# A nanobody interface on a bacterial DNA repair methyltransferase

An isoleucine in a surface loop, flanked by acidic residues and hydrophobic helical patches, marked the site studied on the target, a bacterial methylated-DNA--protein-cysteine methyltransferase. All structures and outcomes were predicted by computation, not measured.

Target sequence: MNYYTIAPSPLGEMTLQANDEGILGIWFTTQTTRPDDLGQEDANHPVLGLALTQLNEYFSGKRTQFDLPIAAKGTAFQMQVWQALTTIPYGETWSYQELANTIGNPKAVRAVGLANGKNPVSIVVPCHRVIGKNGKLTGYAGGIERKQWLLERESNQGR

Starting nanobody: QVQLQESGGGLVQPGGSLRLSCAASGFTANFFRMSWVRQAPGEGREWVSDISGIRGKTYYADSVKGRFTIARDNVKNTLYLLMDSLKSDDTAVYYCARDKNLFPGGGNYDYWGQGTQVTVSS

Backbone model:
């Protein structure tokens, strides 16, 4: 059974989805990767409540690491990439090449970039911390303005 | 700060019973998949059992099914492994571990306890 809630943030409205095992997704309103069927709205679901508490702490500058059960699903390759993303420290960035190297597939840079863009769990799985080799902000499902905001905030507070 | 601390190991005769405990602090254990993993001398780590999610679904390795029971006490934030009908093959250090729940495939542990020794000796 899937549950969802909708909450405000400094970056606009977020949709959070969970099941009893963990967070399935966090999406901004402009993202097209959010499923149409979200399940039952339940603002009191314990996993959603835990996630909202940590996101509020993150946005207020009080949290630099998330400690949440994540049950996001994808292909084996996608989940390998998403797991590697969680190891990028707050305030740091990796290139797409570094991400490909980390998963042991250094020739798969384009595939890694596609998987990065398919990340269903915004912020908590930090796909915004991956940038182009020339420092260009390329591709972010939540929009480049949100990516820039997140990176600037993490650079200014995590140092 | 996440911490896991195991206790309850010891020396027991074949056919005996033990209860292992894992006290969790710094997080609410019932949100996560929690595991018992064991390591015999000179061997790799072997998954033993999971308890997962807010409904507490349980899973067991074939080698322990029917003899071991995983449980948790949400009030005490403590995980248990109840071990019955112990065999010499169960001799190992038993670890409590927290699974990240990210795929591929479970067993991606981000925190471990220090372990507790179980010795089954005739």
């Amino acid at each position: 059974m899937n549950y969802y809630t909708i909450a405000p943030s400094p970056l606009g409205e977020m949709t959070l989805q969970a099941n009893d095992e963990g967070i399935l997704g966090i999406w901004f309103t402009t993202q097209t990767t959010r499923p149409d069927d979200l399940g039952q709205e339940d603002a009191n679901h314990p996993v959603l409540g835990l996630a909202l508490t940590q996101l509020n702490e993150y946005f207020s500058g009080k949290r630099t690491q998330f400690d949440l059960p994540i049950a996001a699903k994808g292909t084996a390759f996608q989940m390998q990439v998403w797991q590697a993303l969680t190891t990028i420290p707050y305030g740091e960035t990796w290139s797409y090449q570094e991400l490909a190297n980390t998963i042991g597939n250094p020739k798969a840079v384009r595939a890694v970039g596609l998987a990065n863009g398919k990340n269903p769990v915004s912020i908590v799985v930090p796909c915004h911390r991956v940038i182009g080799k020339n420092g260009k902000l390329t591709g972010y499902a939540g929009g480049i303005e949100r990516k820039q905001w997140l990176l600037e905030r993490e650079s200014n507070q995590g140092r | 700060q996440v911490q896991l601390q195991e206790s309850g190991g010891g020396l027991v005769q074949p056919g005996g019973s033990l209860r292992l405990s894992c006290a969790a602090s710094g997080f609410t254990a019932n949100f996560f998949r929690m595991s018992w993993v064991r390591q015999a001398p000179g061997e790799g780590r072997e998954w033993v059992s999971d308890i997962s999610g807010i409904r507490g679904k349980t899973y067991y390795a074939d080698s322990v099914k029917g003899r071991f029971t995983i449980a948790r006490d949400n009030v005490k934030n403590t995980l248990y492994l109840l071990m019955d009908s112990l065999k010499s093959d169960d001799t190992a250090v038993y670890y409590c571990a927290r699974d990240k729940n990210l795929f591929p495939g479970g067993g991606n542990y981000d925190y471990w306890g220090q372990g507790t020794q179980v010795t089954v000796s005739s």

Numbering ran sequentially along each chain, not by an antibody scheme. Each mutant was made from, and compared with, the current lead, meaning the best nanobody so far.

## CDR3 and the target's Ile70 loop

The first mutant combined p.Lys100Pro and p.Asn101Phe in CDR3. Lys100 had only grazed the target, while Asn101 hydrogen-bonded to the backbone of target Glu21. If these edits were made, binding would probably be improved, and both were carried forward. Pro100 formed a backbone hydrogen bond with target Ile70, and Phe101 lay against target Ile70, Met79, Trp82 and Gln83. The ring plausibly buried hydrophobic surface, while proline may have stiffened the loop.

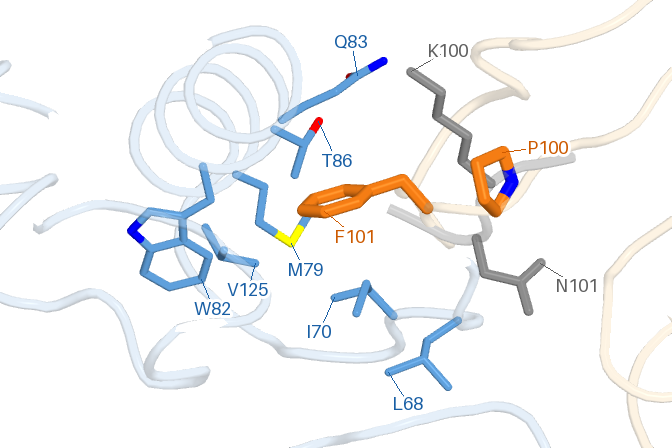
Edits p.Asn101Phe and p.Lys100Pro, with old side chains gray, new ones orange, and target residues including Ile70, Met79, Trp82 and Gln83 blue. These views use one predicted model apiece and draw its polar contacts as dashes; a bond that most other predictions lack is treated as absent in the text.

The next mutant carried p.Phe31Gly, p.Pro100Lys and p.Leu102Asn. Phe31 in CDR1 had covered target Pro46, Val47, Leu50 and Pro69; Leu102 touched target Glu21 and Ala71 and, like Pro100, bonded to the Ile70 backbone. With the current lead as the baseline, predicted affinity stayed about level, and the edits were dropped. Both backbone bonds survived. New hydrogen bonds, from Lys100 to the target's Phe66 backbone and Asn102 to target Glu21, may have offset the lost ring.

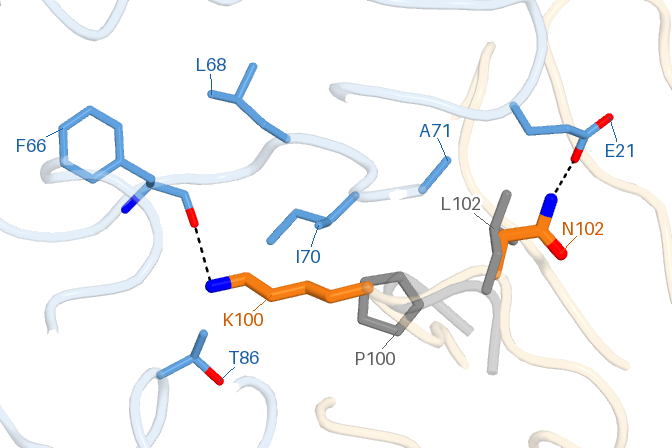
Edits p.Leu102Asn and p.Pro100Lys beside target Glu21, Phe66 and Ile70.

## CDR1 and the target's Pro46 and Pro69

Edits p.Phe31Asp and p.Phe103Leu replaced the same CDR1 ring and a CDR3 ring resting on target Met79 and Gln80. Following them, predicted binding was greatly reduced. No reliable pose emerged; a carboxylate may have been costly against a nonpolar patch, but either edit could have been responsible.

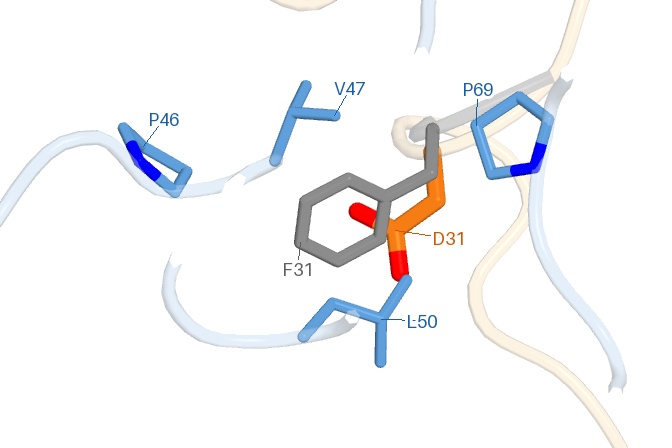
Edit p.Phe31Asp beside target Pro46, Val47, Leu50 and Pro69.

Another mutant joined p.Phe31Val, p.Ser52Ile and p.Leu102Ala. Ser52 in CDR2 had hydrogen-bonded to target Glu21, and the other two made the contacts described above. With these edits, binding would probably be improved, and this mutant became the current lead. Val31 retained only target Pro69, Ile52 leaned on target Glu21, and Ala102 kept leucine's contacts. Bulk at 31 and 102 thus seemed dispensable, although the contacts did not clearly explain the gain.

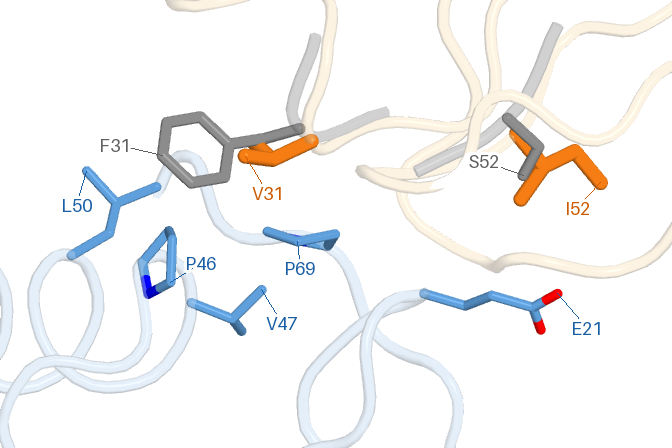
Edits p.Phe31Val and p.Ser52Ile with target Glu21, Pro46 and Pro69.

Edits p.Val31Lys, p.Phe32Tyr and p.Phe101Val came next. Val31 had touched target Pro69, Phe32 spanned target Asp67, Leu68 and Pro69, and Phe101 covered the target between Ile70 and the Gln83 helix. Relative to the current lead, predicted affinity fell sharply. The binder could not be placed with confidence, leaving the added charge, the extra hydroxyl and the missing ring all as possible causes.

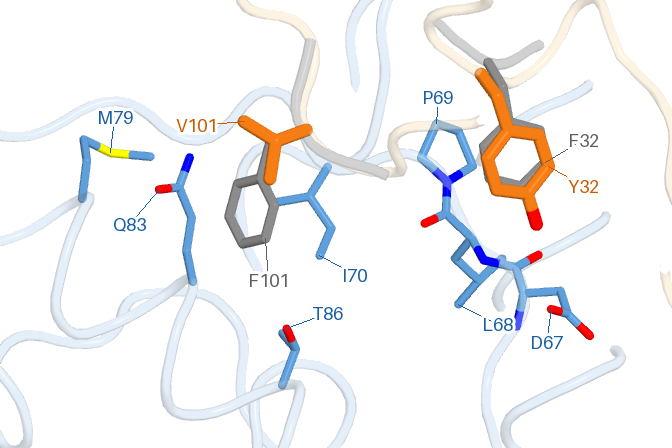
Edits p.Phe101Val and p.Phe32Tyr, overlaid on the lead's pose, near target Asp67, Pro69, Ile70 and Gln83.

Edits p.Val31Met and p.Tyr111Thr replaced the valine on target Pro69 and a CDR3 tyrosine that skimmed target Gln65 and Asp67. Following them, predicted binding was essentially unaltered, and the current lead stood. Met31 reached target Pro46 and Leu50, while Thr111 made no lasting contact. Position 31 appeared to accept varied uncharged side chains.

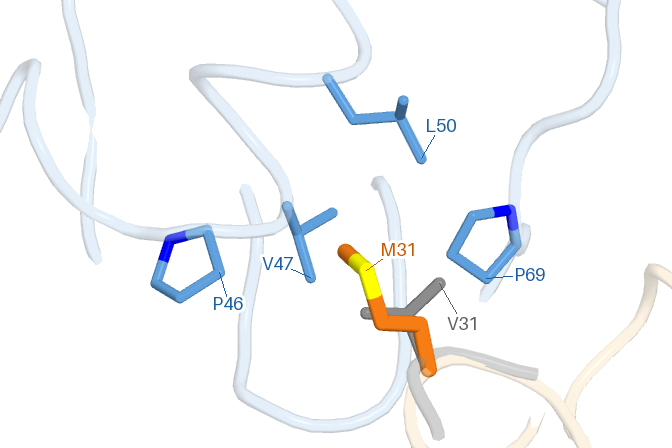
Edit p.Val31Met among target Pro46, Val47, Leu50 and Pro69.

## CDR2 at the target's Asp20, and the neighbouring loops

One mutant carried p.Ala29Phe, p.Ile54Leu, p.Asp99Ser and p.Asn108Gly. Ala29 and Asp99 had no stable target contact, Ile54 touched target Asp20 and Pro46 with a backbone bond to Asp20, and Asn108 hydrogen-bonded to target Gln83. If all four were made, binding would probably be improved, and they entered the current lead. Leu54 reproduced isoleucine's contacts, Gly108 scarcely reached Gln83, and Phe29 and Ser99 remained uninvolved. The contacts did not account for the gain.

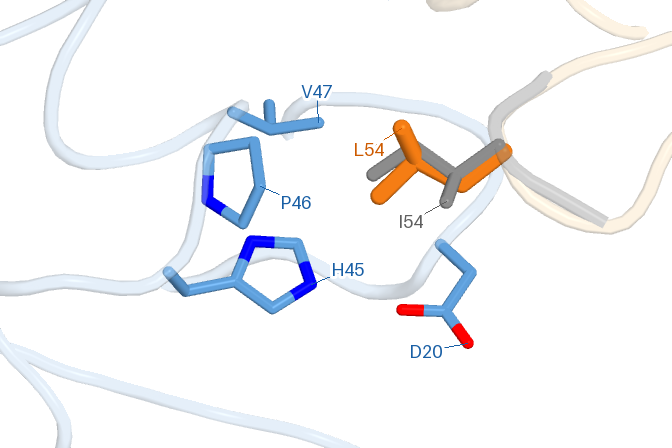
Edit p.Ile54Leu beside target Asp20, His45 and Pro46.

Edits p.Thr28Gln, p.Phe101Asn and p.Ala102Phe followed. Thr28 had brushed target Leu50, Phe101 sat on target Ile70, Gln83 and Thr86, and Ala102 met target Glu21, Ile70 and Ala71. Against the current lead, predicted affinity was much lower. Gln28 remained peripheral and Phe102 reached target Ile70, Trp82 and Gln83, but Asn101 hardly engaged and Pro100 lost its backbone bond. A ring at 102 apparently could not substitute for one at 101.

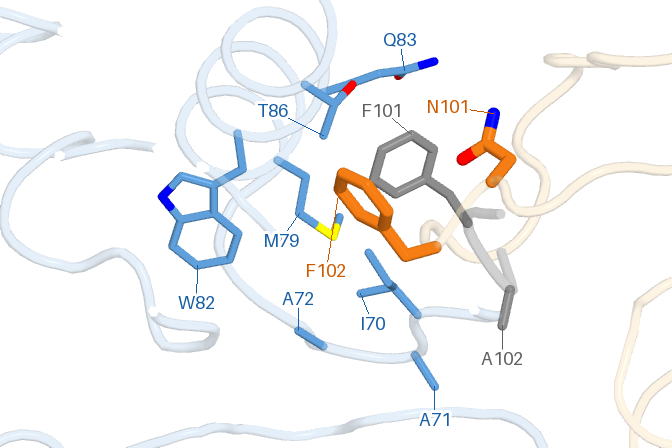
Edits p.Ala102Phe and p.Phe101Asn with target Ile70, Trp82 and Gln83.

The pair p.Leu54Ile and p.Phe101Asn altered the leucine on target Asp20 and Pro46 and the ring on target Ile70, Gln83 and Thr86. Following these edits, modelled binding was greatly reduced. The binder shifted, Ile54 lacked the backbone bond, and Asn101 touched only Ile70. Because isoleucine had served at 54 in earlier leads, the missing ring was the likelier cause.

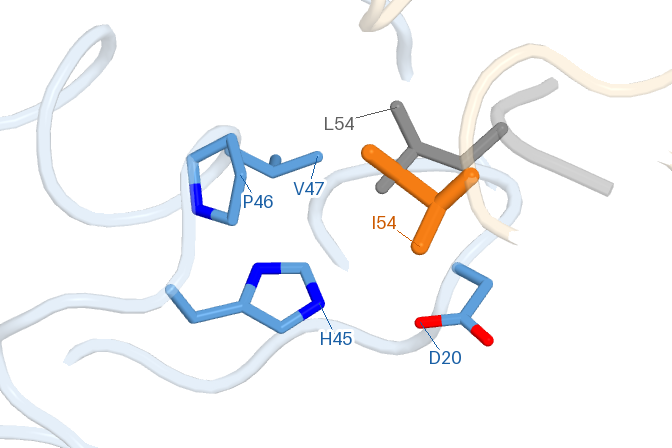
Edit p.Leu54Ile near target Asp20, His45 and Pro46.

Another mutant combined p.Val31Glu, p.Leu54Ile, p.Pro100Lys and p.Phe101Asn, at residues whose target partners included Pro69, Asp20, Ile70 and Gln83, respectively. Were these edits made, binding would probably be severely compromised. No dependable pose was found. Beyond the loss of the ring, glutamate may have been a poor match for the nonpolar surface facing position 31.

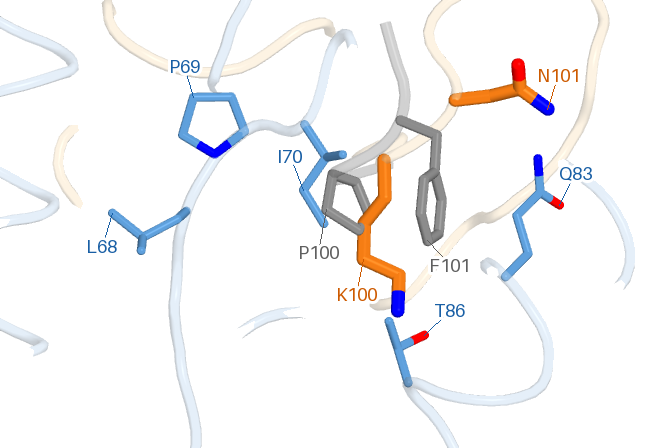
Edits p.Phe101Asn and p.Pro100Lys, overlaid on the lead's pose, near target Ile70, Gln83 and Thr86.

Edits p.Phe32Ile and p.Leu54Gln replaced the ring across target Asp67 to Pro69 and the leucine on target Asp20 and Pro46. With the current lead as the baseline, they lowered predicted affinity steeply. Ile32 missed Pro69, Gln54 lost the backbone bond and only skimmed Pro46, and neighbouring contacts with target Asp20 and Glu21 loosened. Poorer hydrophobic fit at either position could have contributed.

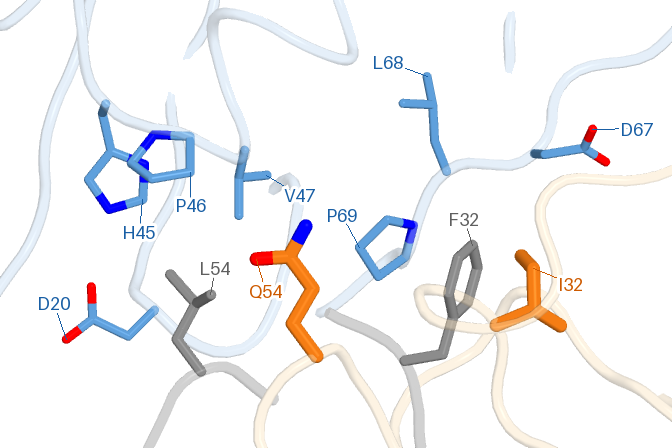
Edits p.Phe32Ile and p.Leu54Gln with target Asp20, Pro46, Asp67 and Pro69.

Edits p.Phe32Asn and p.Ile52Val changed that same ring and the isoleucine against target Glu21. Following them, predicted binding was much weaker. Val52 still contacted Glu21, whereas Asn32 kept only a glancing contact with target Asp67. This suggested that the target loop favored a broad nonpolar face at position 32.

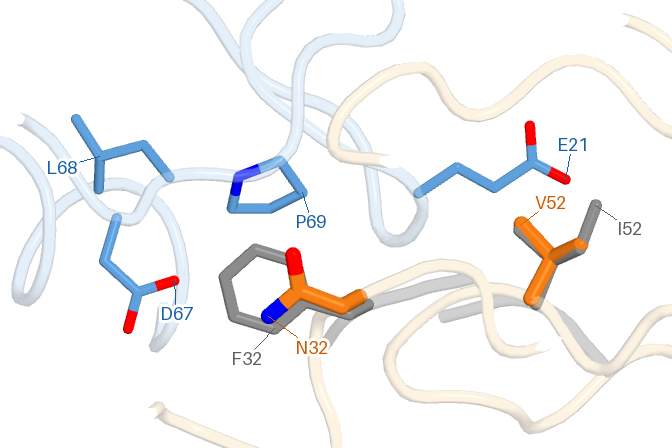
Edits p.Phe32Asn and p.Ile52Val with target Glu21, Asp67, Leu68 and Pro69.

## The CDR3 tip and the flanking salt bridges

The next mutant carried p.Leu54Phe, p.Pro100Lys, p.Phe101Asn and p.Ala102Asn. Leu54 had met target Asp20 and Pro46, while the three CDR3 residues gripped target Ile70 and its surroundings. If these edits were made, binding would probably be compromised. In a shifted pose, Phe54 added target His45 but lost its backbone bond, and Lys100 disengaged. Asn101 and Asn102 hydrogen-bonded to the Ile70 backbone, perhaps partly compensating for the absent ring.

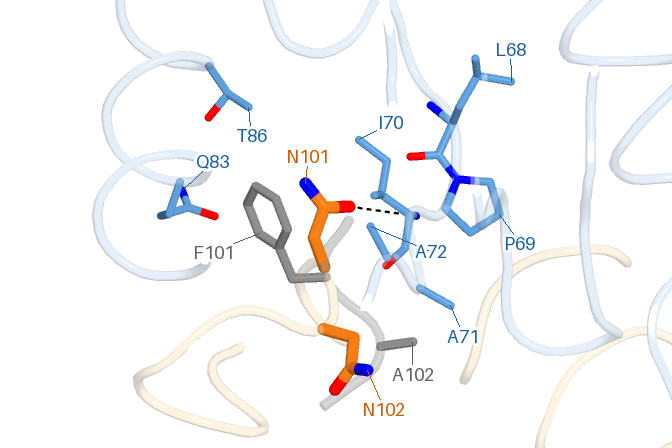
Edits p.Ala102Asn and p.Phe101Asn around target Ile70, Ala71 and Gln83.

Edits p.Pro100Lys and p.Phe101Asn then came by themselves, replacing the proline bonded to target Ile70 and the adjacent ring. Compared with the current lead, predicted affinity was far lower. The binder moved, Lys100 had no persistent contact, and Asn101 only brushed the ring's former partners. Since Lys100 had been tolerated in a mutant retaining Phe101, the ring probably mattered more.

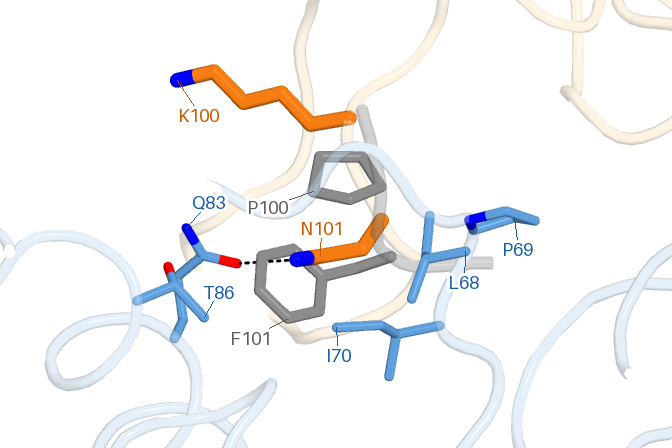
Edits p.Phe101Asn and p.Pro100Lys beside target Ile70, Gln83 and Thr86.

Edits p.Arg55Tyr and p.Ala102Leu replaced a CDR2 arginine salt-bridged to target Asp20 and the alanine bonded to the target's Ile70 backbone. Following them, computed binding was greatly reduced. Tyr55 touched Asp20 without pairing its charge, and Leu102 met target Glu21 and Ala71 without the backbone bond. Leucine had made that bond in an earlier lead, so the lost salt bridge seemed the stronger explanation.

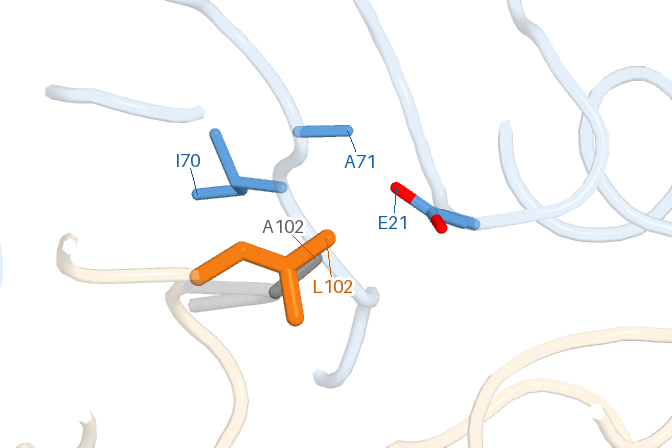
Edit p.Ala102Leu beside target Glu21, Ile70 and Ala71.

Edits p.Phe32Thr, p.Arg98Gly and p.Phe103Arg removed the ring on target Asp67 to Pro69, a salt bridge to target Asp67, and the ring on target Ala71 and Met79. With all three made, binding would probably be severely compromised. No trustworthy pose remained, so the costs of lost packing and lost charge pairing could not be separated.

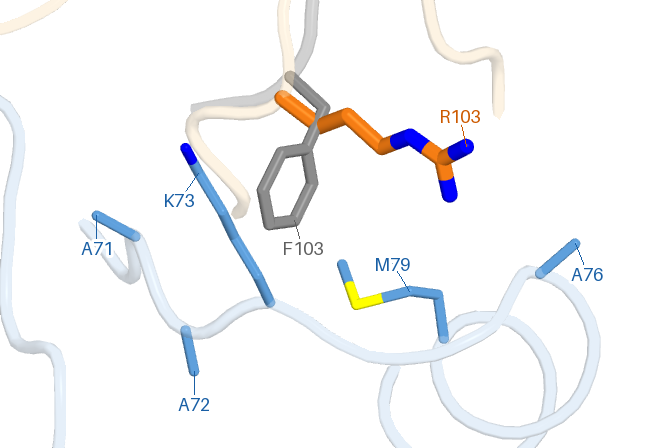
Edit p.Phe103Arg near target Ala71, Lys73 and Met79.

## The whole interface

The best design carried p.Ala29Phe, p.Phe31Val, p.Ser52Ile, p.Ile54Leu, p.Asp99Ser, p.Lys100Pro, p.Asn101Phe, p.Leu102Ala and p.Asn108Gly. It was predicted to bind far better than the starting nanobody, with a confidently modelled interface.

Final sequence: QVQLQESGGGLVQPGGSLRLSCAASGFTFNVFRMSWVRQAPGEGREWVSDIIGLRGKTYYADSVKGRFTIARDNVKNTLYLLMDSLKSDDTAVYYCARSPFAFPGGGGYDYWGQGTQVTVSS

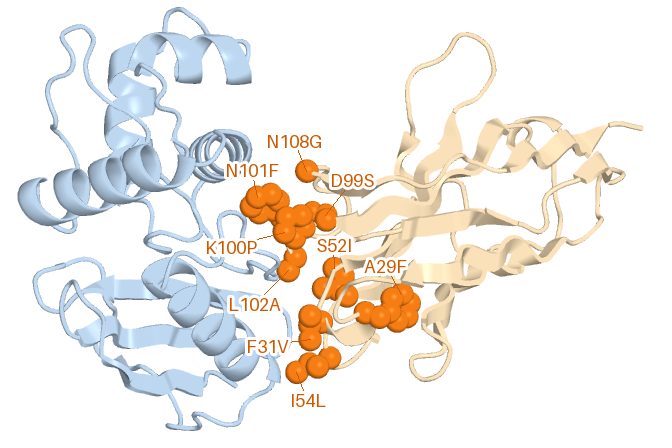
The final complex, with the target pale blue, the binder pale orange and side chains differing from the start as orange spheres.

The predictions favored a hydrophobic centre with charge pairing at its edges. Support was strongest for binder Phe101 against target Ile70, Gln83 and Thr86, and Phe32 across target Asp67 to Pro69; every mutant that replaced either fared worse. Pro100 and Ala102 held target Ile70 through their backbones, and their side chains appeared more negotiable. The favored design also placed Phe103 on target Ala71 and Met79, aliphatic residues at 52 and 54, and Arg55 and Arg98 opposite target Asp20 and Asp67.

The predictions argued against charge at binder position 31, smaller or more polar replacements at 32 and 101, moving the ring from 101 to 102, and giving up Phe103 or either arginine. Because every mutant carried several edits, each of these preferences remained an inference.